Q: How can a small helical binder cover a row of oily side chains while accommodating the charged and polar groups around them?

A: That is the problem posed by this site on a sigma factor-like helix-turn-helix DNA-binding protein from Plesiomonas. All structures and binding outcomes here are computed, not measured.

Q: The target is: MCDHSLISVFHKCFPALTENQAKCAYLYAKGLSSAQIAKIIGTSRQNIDKHLHASAKKMSTSLSNLRLSVPLDITLFMLQRLDKT

The starting binder is: HISLKEYIEMLKDEIRSIVRALAEAIKKGKKEEYKRRIKKFAKKLSPKERKFFKKLLKEVADELEGDLKDAADIIYDIFDEVDEEAANN

Co-folded model of the target and the binder:
């Protein structure tokens, strides 16, 4: 599984996000908790919560809605790229 | 560099996330809001893209049971609705 590649795909959909914001939003959408993301990134759960709220704000959505919005956007991107090839 | 097989598995993971999101929305009384958002997504796709999505969704759904299977079936029905609407134009 190429997690870095999918994070880049998602980030291209929302270039206003910082790299950390995009990574956090992606991992959260995959079902990880803030605490689990904090362990992966090597920072506090509170810092991850800040990134997630900033991501939701920049995406004009709520934190709870990220789990639908992120995979829908990635799926759209990936299906359209596959069709072009 | 990823293979076509890896690309398809990544797509199926995203479909599993969509299924999970709808299943949770149903439990929270937000079923119709999420169905509308998924239908809007389906309308952004070409007929070929919808056909491929439905194929992958069916493969995912065959792995599922209970609330997750129910959510996957609802998504499939939404895609059928969009295909039928497109065919009438």
């Amino acid at each position: 599984m190429c997690d870095h590649s999918l994070i880049s795909v998602f980030h291209k959909c929302f270039p206003a996000l910082t790299e950390n914001q995009a990574k956090c939003a992606y991992l959260y959408a995959k079902g990880l908790s803030s605490a689990q993301i904090a362990k992966i990134i090597g920072t506090s759960r509170q810092n991850i919560d800040k990134h997630l709220h900033a991501s939701a704000k920049k995406m004009s959505t709520s934190l709870s809605n990220l789990r639908l919005s992120v995979p829908l956007d990635i799926t759209l991107f990936m299906l359209q790229r596959l069709d072009k090839t | 560099h990823i293979s076509l097989k890896e690309y398809i598995e990544m797509l199926k993971d995203e479909i599993r996330s969509i299924v999970r999101a709808l299943a949770e929305a149903i439990k929270k009384g937000k079923k119709e809001e999420y169905k509308r958002r998924i239908k809007k997504f389906a309308k952004k796709l070409s007929p070929k893209e919808r056909k491929f999505f439905k194929k992958l969704l069916k493969e995912v759904a065959d792995e599922l049971e209970g609330d997750l299977k129910d959510a996957a079936d609802i998504i499939y029905d939404i895609f059928d609705e969009v295909d039928e609407e497109a065919a009438n134009n």

Changes are always in the binder, and the residues they touch are the target's. The first mutant takes leucine 11 to tyrosine, tyrosine 34 to tryptophan and phenylalanine 41 to histidine. Leu11 touches Thr75, Met78 and Leu79; Tyr34, Asn65 and Leu68; Phe41, Leu72, Thr75 and Leu76. Is the modelled association less stable?

A: Yes, it is predicted to be far less stable, with no reliable bound arrangement. Added bulk and polarity may disrupt the oily contacts.

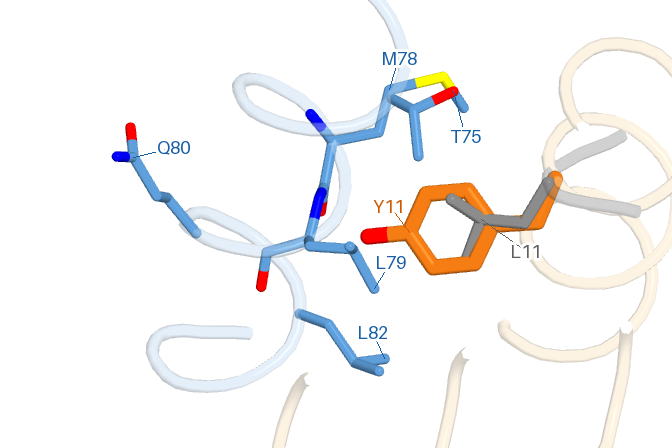
Leucine 11 to tyrosine near Thr75, Met78 and Leu79, with the old side chain gray, the new orange and target residues blue. These views use one predicted model apiece and draw its polar contacts as dashes; the discussion ignores those that don't recur across predictions.

Q: What happens to predicted binding with glutamate 9 to lysine, methionine 10 to leucine and glutamate 49 to isoleucine? Glu9 has no lasting partner, Met10 touches Leu6 and Met78, and Glu49 meets Leu79, Gln80 and Asp83.

A: It likely stays put. Lys9 remains free, Leu10 loses Met78, and Ile49 keeps Leu79 and Asp83. Relieved repulsion with Asp83 may offset lost packing.

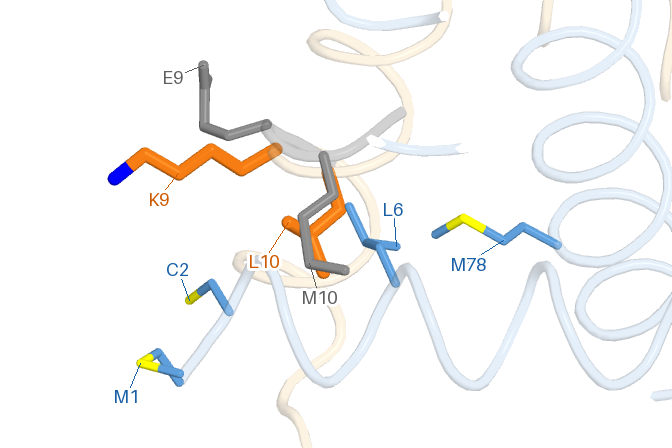
Methionine 10 to leucine and glutamate 9 to lysine, with target Leu6 and Met78.

Q: Take tyrosine 34 to phenylalanine, arginine 37 to glutamine and glutamate 49 to methionine. Tyr34 hydrogen-bonds to Asn65 and Arg37 to Ser69, both touch Leu68, and Glu49 sits near Asp83. Is predicted binding weaker, or stronger?

A: Stronger, most likely, making this the running best. Gln37 takes over the Asn65 bond, Phe34 keeps Leu68, and Met49 lies against Leu79 and Asp83 without a like charge. Any of these could contribute.

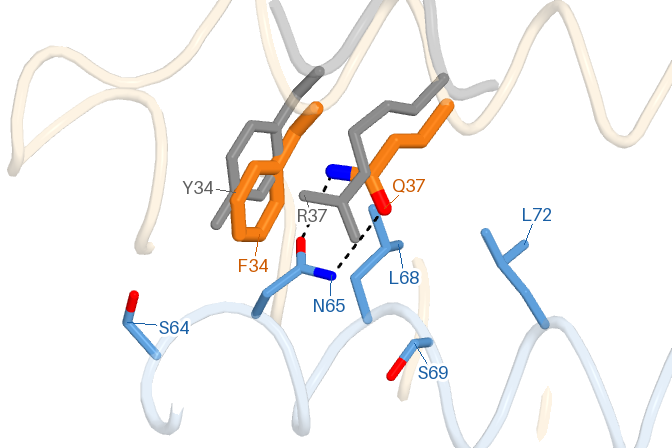
Arginine 37 to glutamine and tyrosine 34 to phenylalanine near target Asn65, Leu68 and Ser69.

Q: From there, do tyrosine 7 to valine, phenylalanine 34 to tyrosine and methionine 49 to glutamate destabilize association? Tyr7 bonds to Met78's backbone, Phe34 touches Leu68, and Met49 touches Leu79 and Asp83.

A: No, predicted stability is about the same. Val7 touches Leu82, Tyr34 bonds to Ser64's backbone, and Glu49 again neighbours Asp83. That repulsion appears tolerable here.

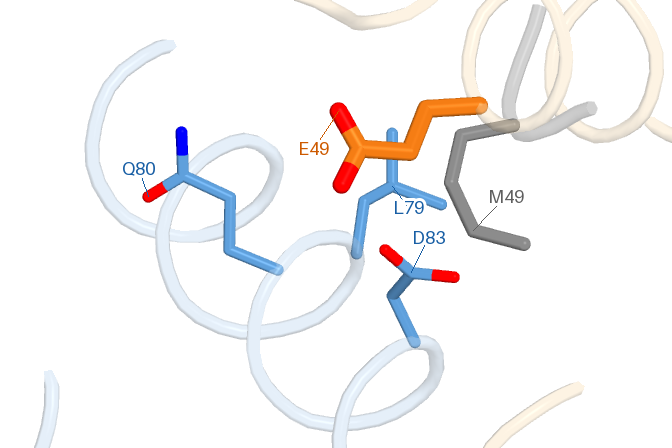
Methionine 49 to glutamate beside target Leu79, Gln80 and Asp83.

Q: What happens with glutamate 6 to serine, phenylalanine 41 to leucine and leucine 45 to phenylalanine? Glu6 is free, Phe41 covers Leu72, Thr75 and Leu76, and the loop residue Leu45 touches Leu79.

A: Binding is expected to go down. Leu41 loses Thr75 and Phe45 adds Leu76, while binder Ser46 loses its bond to Asp83. The larger ring may displace the loop.

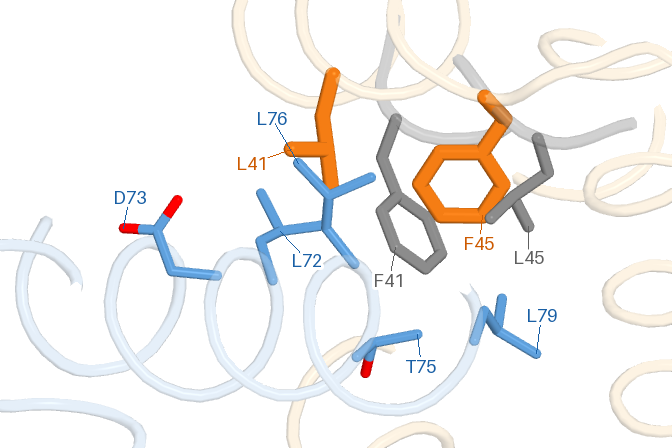
Phenylalanine 41 to leucine and leucine 45 to phenylalanine, with target Leu72, Leu76 and Leu79.

Q: Would the mutant with glutamate 14 to isoleucine, isoleucine 38 to leucine and leucine 45 to glutamate be predicted to bind weaker or stronger? Glu14 pairs with Lys30 and touches Ile74; Ile38 touches Leu68, and Leu45 touches Leu79.

A: Weaker, most likely. Ile14 trades the salt bridge for Leu6 and Pro71, and Leu38 shifts to Leu72. Glu45 puts charge against oily Leu79, a plausible cost.

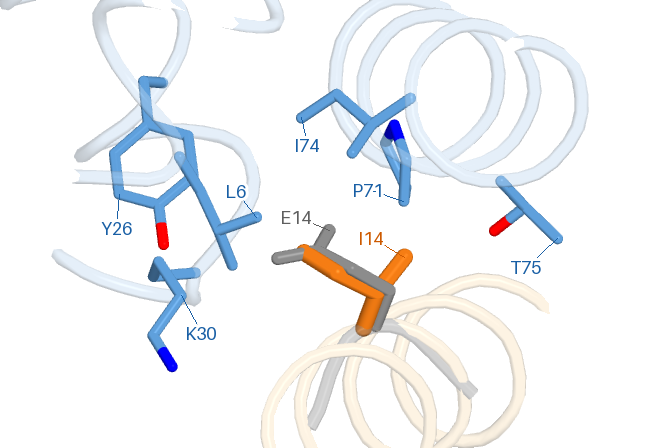
Glutamate 14 to isoleucine among target Leu6, Lys30, Pro71 and Ile74.

Q: Do glutamate 14 to aspartate, leucine 45 to lysine and phenylalanine 53 to histidine destabilize association? Glu14 pairs with Lys30, Leu45 and Phe53 share Leu79, and Phe53 also touches Thr75.

A: Yes, greatly, by prediction, and no dependable complex emerges. Making both of those Leu79 partners polar may be too costly.

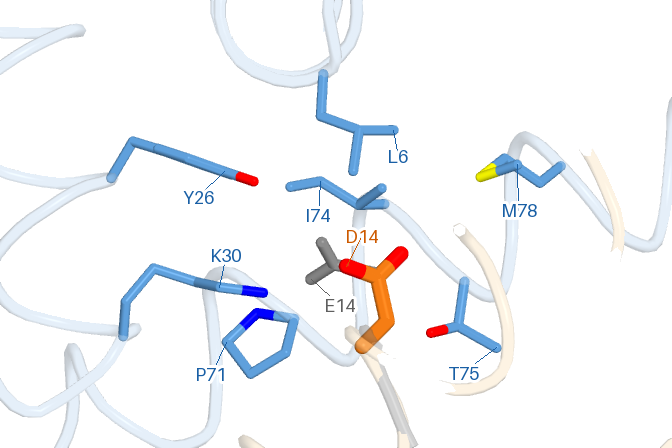
Glutamate 14 to aspartate, laid onto the earlier design's pose, near target Lys30 and Ile74.

Q: What happens with leucine 11 to methionine, glutamate 14 to lysine and methionine 49 to glutamine? The originals touch Thr75, Met78 and Leu79; Lys30 and Ile74; and Leu79 and Asp83, respectively.

A: Predicted binding goes down. Lys14 bonds to Tyr26 and Gln49 to Asp83, but the salt bridge disappears, Met11 loses Thr75 and Gln49 loses Leu79. The new bonds apparently cannot compensate.

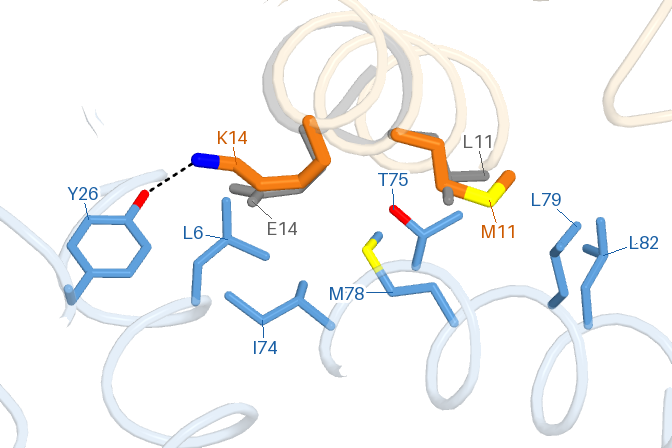
Glutamate 14 to lysine and leucine 11 to methionine near target Tyr26, Thr75 and Met78.

Q: Consider arginine 20 to lysine, phenylalanine 34 to tyrosine and isoleucine 38 to leucine. Arg20 bonds to Lys30's backbone, and the others touch Leu68. Is this mutant predicted to be weaker or stronger than the running best?

A: Probably neither; roughly equal. Lys20 loses its bond, Tyr34 keeps Leu68, and Leu38 only grazes Leu68 and Leu72, suggesting some latitude here.

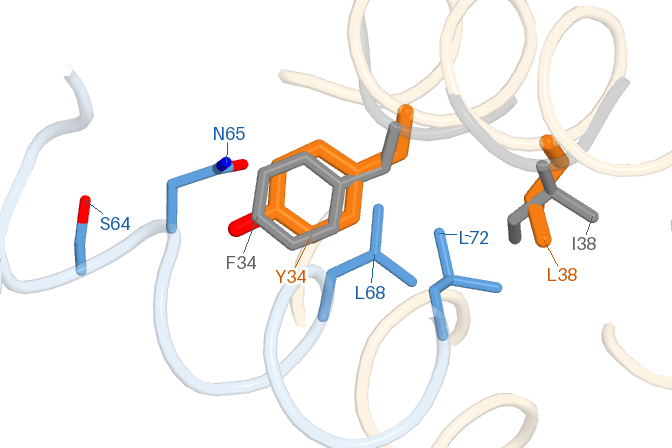
Phenylalanine 34 to tyrosine and isoleucine 38 to leucine, with target Leu68 and Leu72.

Q: Do glutamate 6 to proline, glutamate 14 to proline and phenylalanine 34 to serine destabilize association? Glu6 is free, Glu14 meets Lys30 and Ile74, and Phe34 touches Leu68.

A: No, association is predicted to become more stable, and this becomes the running best. Pro6 stays free, Ser34 just brushes Leu68, and Pro14 nestles against Pro71 and Ile74. Binder Asp13 gains Leu6 and Tyr26, and Gln37 bonds to Ser69. Proline usually strains helices, but its compact ring may let the surfaces settle together.

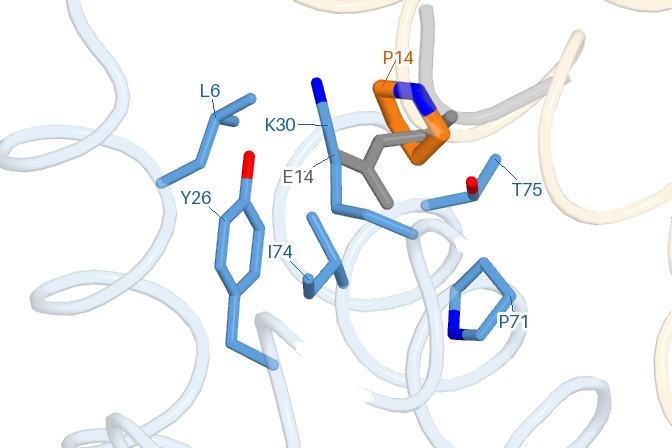
Glutamate 14 to proline beside target Lys30, Pro71 and Ile74.

Q: What happens on that background with methionine 10 to leucine, aspartate 13 to glutamate and isoleucine 18 to glutamine? Met10 touches Ser5, Leu6 and Met78; Asp13 bonds to Tyr26 and Lys30, near Asp3; Ile18 touches Pro71 and Leu72.

A: Binding is expected to stay put. Leu10 and Glu13 reach Cys2, though Glu13 loses both bonds. Gln18 keeps the packing and bonds to Thr75, perhaps balancing that loss.

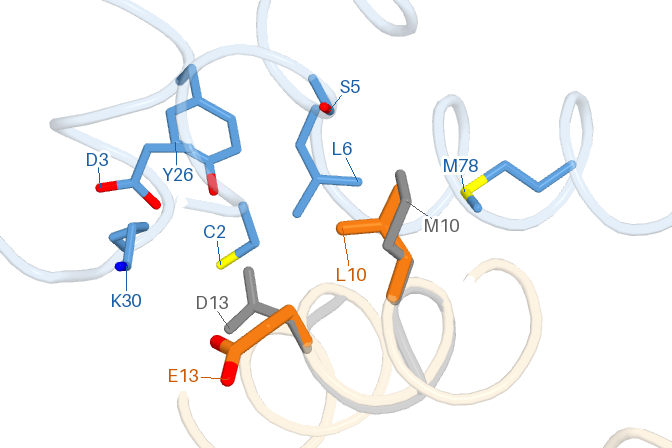
Methionine 10 to leucine and aspartate 13 to glutamate near target Cys2, Leu6 and Tyr26.

Q: Would the mutant with aspartate 13 to lysine, proline 14 to glutamate and methionine 49 to isoleucine be expected to bind weaker or stronger? Asp13 meets Leu6, Tyr26 and Lys30; Pro14, Pro71 and Ile74; Met49, Leu79, Leu82 and Asp83.

A: Much weaker, most likely, although Lys13 pairs with Asp3 and Glu14 with Lys30. Packing thins, including binder Leu11's contact with Thr75, so fit may outweigh salt bridges.

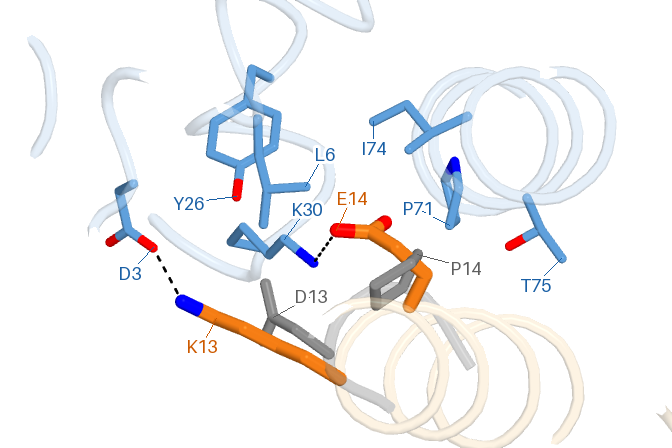
Proline 14 to glutamate and aspartate 13 to lysine, with target Asp3, Lys30 and Ile74.

Q: Do tyrosine 7 to valine, serine 17 to tryptophan and glutamine 37 to phenylalanine destabilize association? Tyr7 touches Met78 and Leu82, Ser17 touches Pro71, and Gln37 bonds to Asn65 and Ser69.

A: Yes, it is predicted to become less stable. Trp17 spreads across Tyr26, Ala29, Lys30 and Ile74, but Val7 loses Met78 and Phe37 forfeits both bonds. Binder Met10 and Asp13 leave Leu6, and Leu11 leaves Thr75, suggesting that bulk props the first helix away.

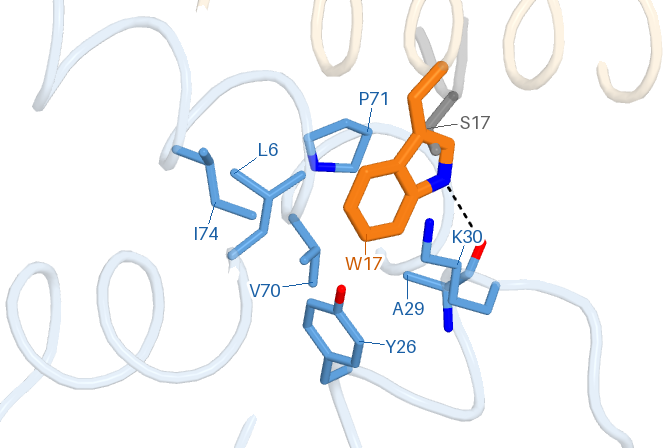
Serine 17 to tryptophan among target Tyr26, Ala29, Lys30 and Pro71.

Q: What happens with proline 14 to tyrosine, arginine 20 to methionine and methionine 49 to phenylalanine? Pro14 touches Pro71 and Ile74, Arg20 bonds to Lys30's backbone, and Met49 touches Leu79, Leu82 and Asp83.

A: Computed binding falls sharply. Tyr14 bonds to Tyr26 and reaches Met78, but Met20 has no partner and Phe49 loses Leu82. Binder Asp13 loses Leu6 and Tyr26, and Leu11 loses Thr75, again suggesting crowding.

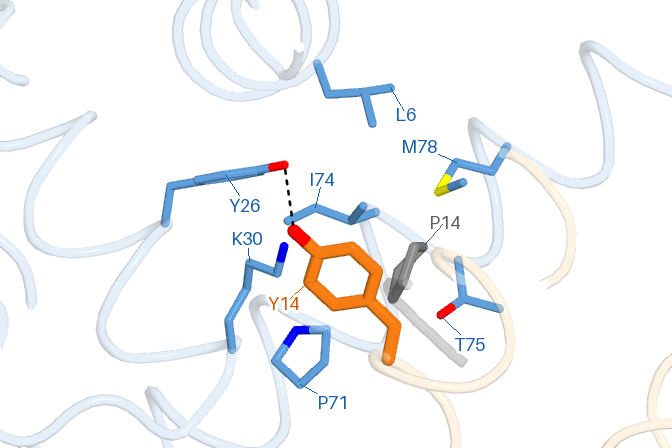
Proline 14 to tyrosine near target Tyr26, Pro71, Ile74 and Met78.

Q: Take tyrosine 7 to valine, glutamate 24 to leucine and phenylalanine 41 to serine. Tyr7 touches Met78 and Leu82, Glu24 pairs with Arg67, and Phe41 covers Leu72, Thr75 and Leu76. Is modelled binding weaker or stronger?

A: Probably neither; roughly equal. All three replacements make only faint contact. Binder Ile38 gains Leu72 and Lys44's backbone bonds to Gln80, but the contacts don't fully explain this tolerance.

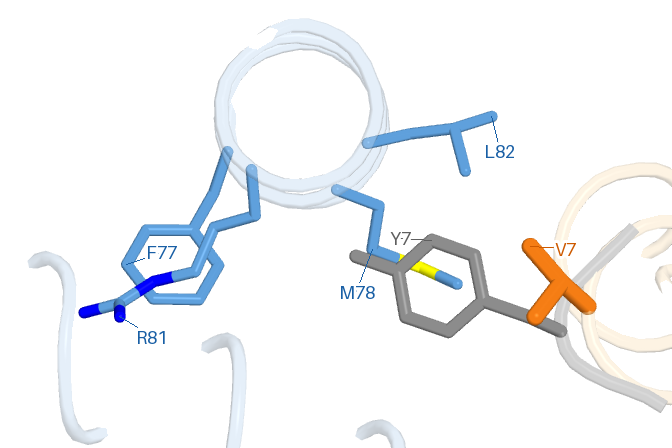
Tyrosine 7 to valine beside target Met78 and Leu82.

Q: Do methionine 10 to glutamate, leucine 11 to tyrosine and phenylalanine 41 to tryptophan destabilize association? Met10 touches Ser5, Leu6 and Met78; Leu11, Thr75, Met78 and Leu79; Phe41, Leu72, Thr75 and Leu76.

A: Yes, predicted stability drops. Trp41 adds a bond to Leu72's backbone, but Glu10 keeps only Met78. Tyr11 loses Thr75 and takes over the Met78 backbone bond from binder Tyr7, which it may crowd out.

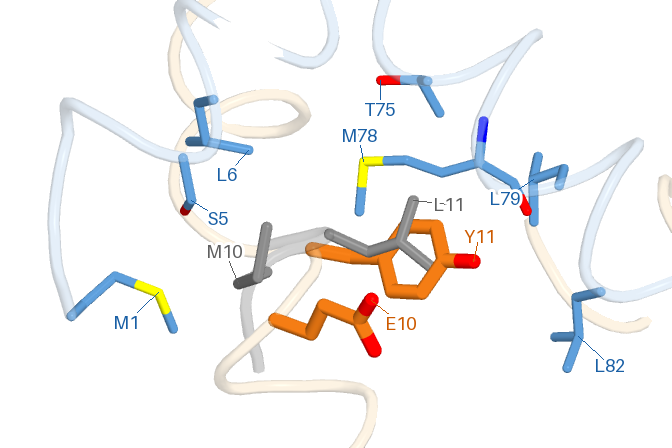
Leucine 11 to tyrosine and methionine 10 to glutamate near target Leu6, Thr75 and Met78.

Q: Which design is best overall?

A: The mutant carrying Pro6, Pro14, Ser34, Gln37 and Met49, predicted to bind far better than the start. Its sequence is: HISLKPYIEMLKDPIRSIVRALAEAIKKGKKEESKRQIKKFAKKLSPKMRKFFKKLLKEVADELEGDLKDAADIIYDIFDEVDEEAANN

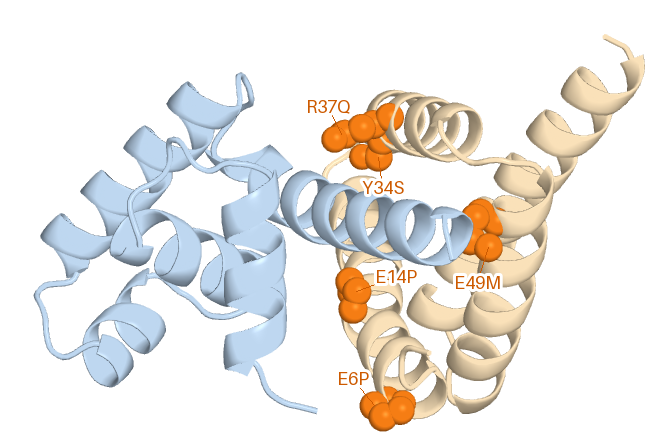
The final complex, target pale blue and binder pale orange, with side chains that differ from the start as orange spheres.

Q: What does this target want from a binder?

A: The predictions favor close, mostly nonpolar coverage of its helix from Leu68 to Leu82. Binder Leu11, Leu45 and Phe53 converge on Leu79, and every mutant replacing one fares worse, although changes always come in groups, so individual credit is uncertain. Compact Pro14 and small Ser17 suit target Pro71, methionine or leucine at 10 suits Leu6, and Met49 suits the Leu79 edge. At the rim, binder Asp13 and Gln37 supply polar partners for Tyr26, Lys30, Asn65 and Ser69. Binder positions 7 and 34 look flexible, and Phe41 can be spared in one combination.

The predictions discourage large rings at binder positions 11, 14 and 17, charge at 45, and extra polar bonds bought at the expense of snug packing.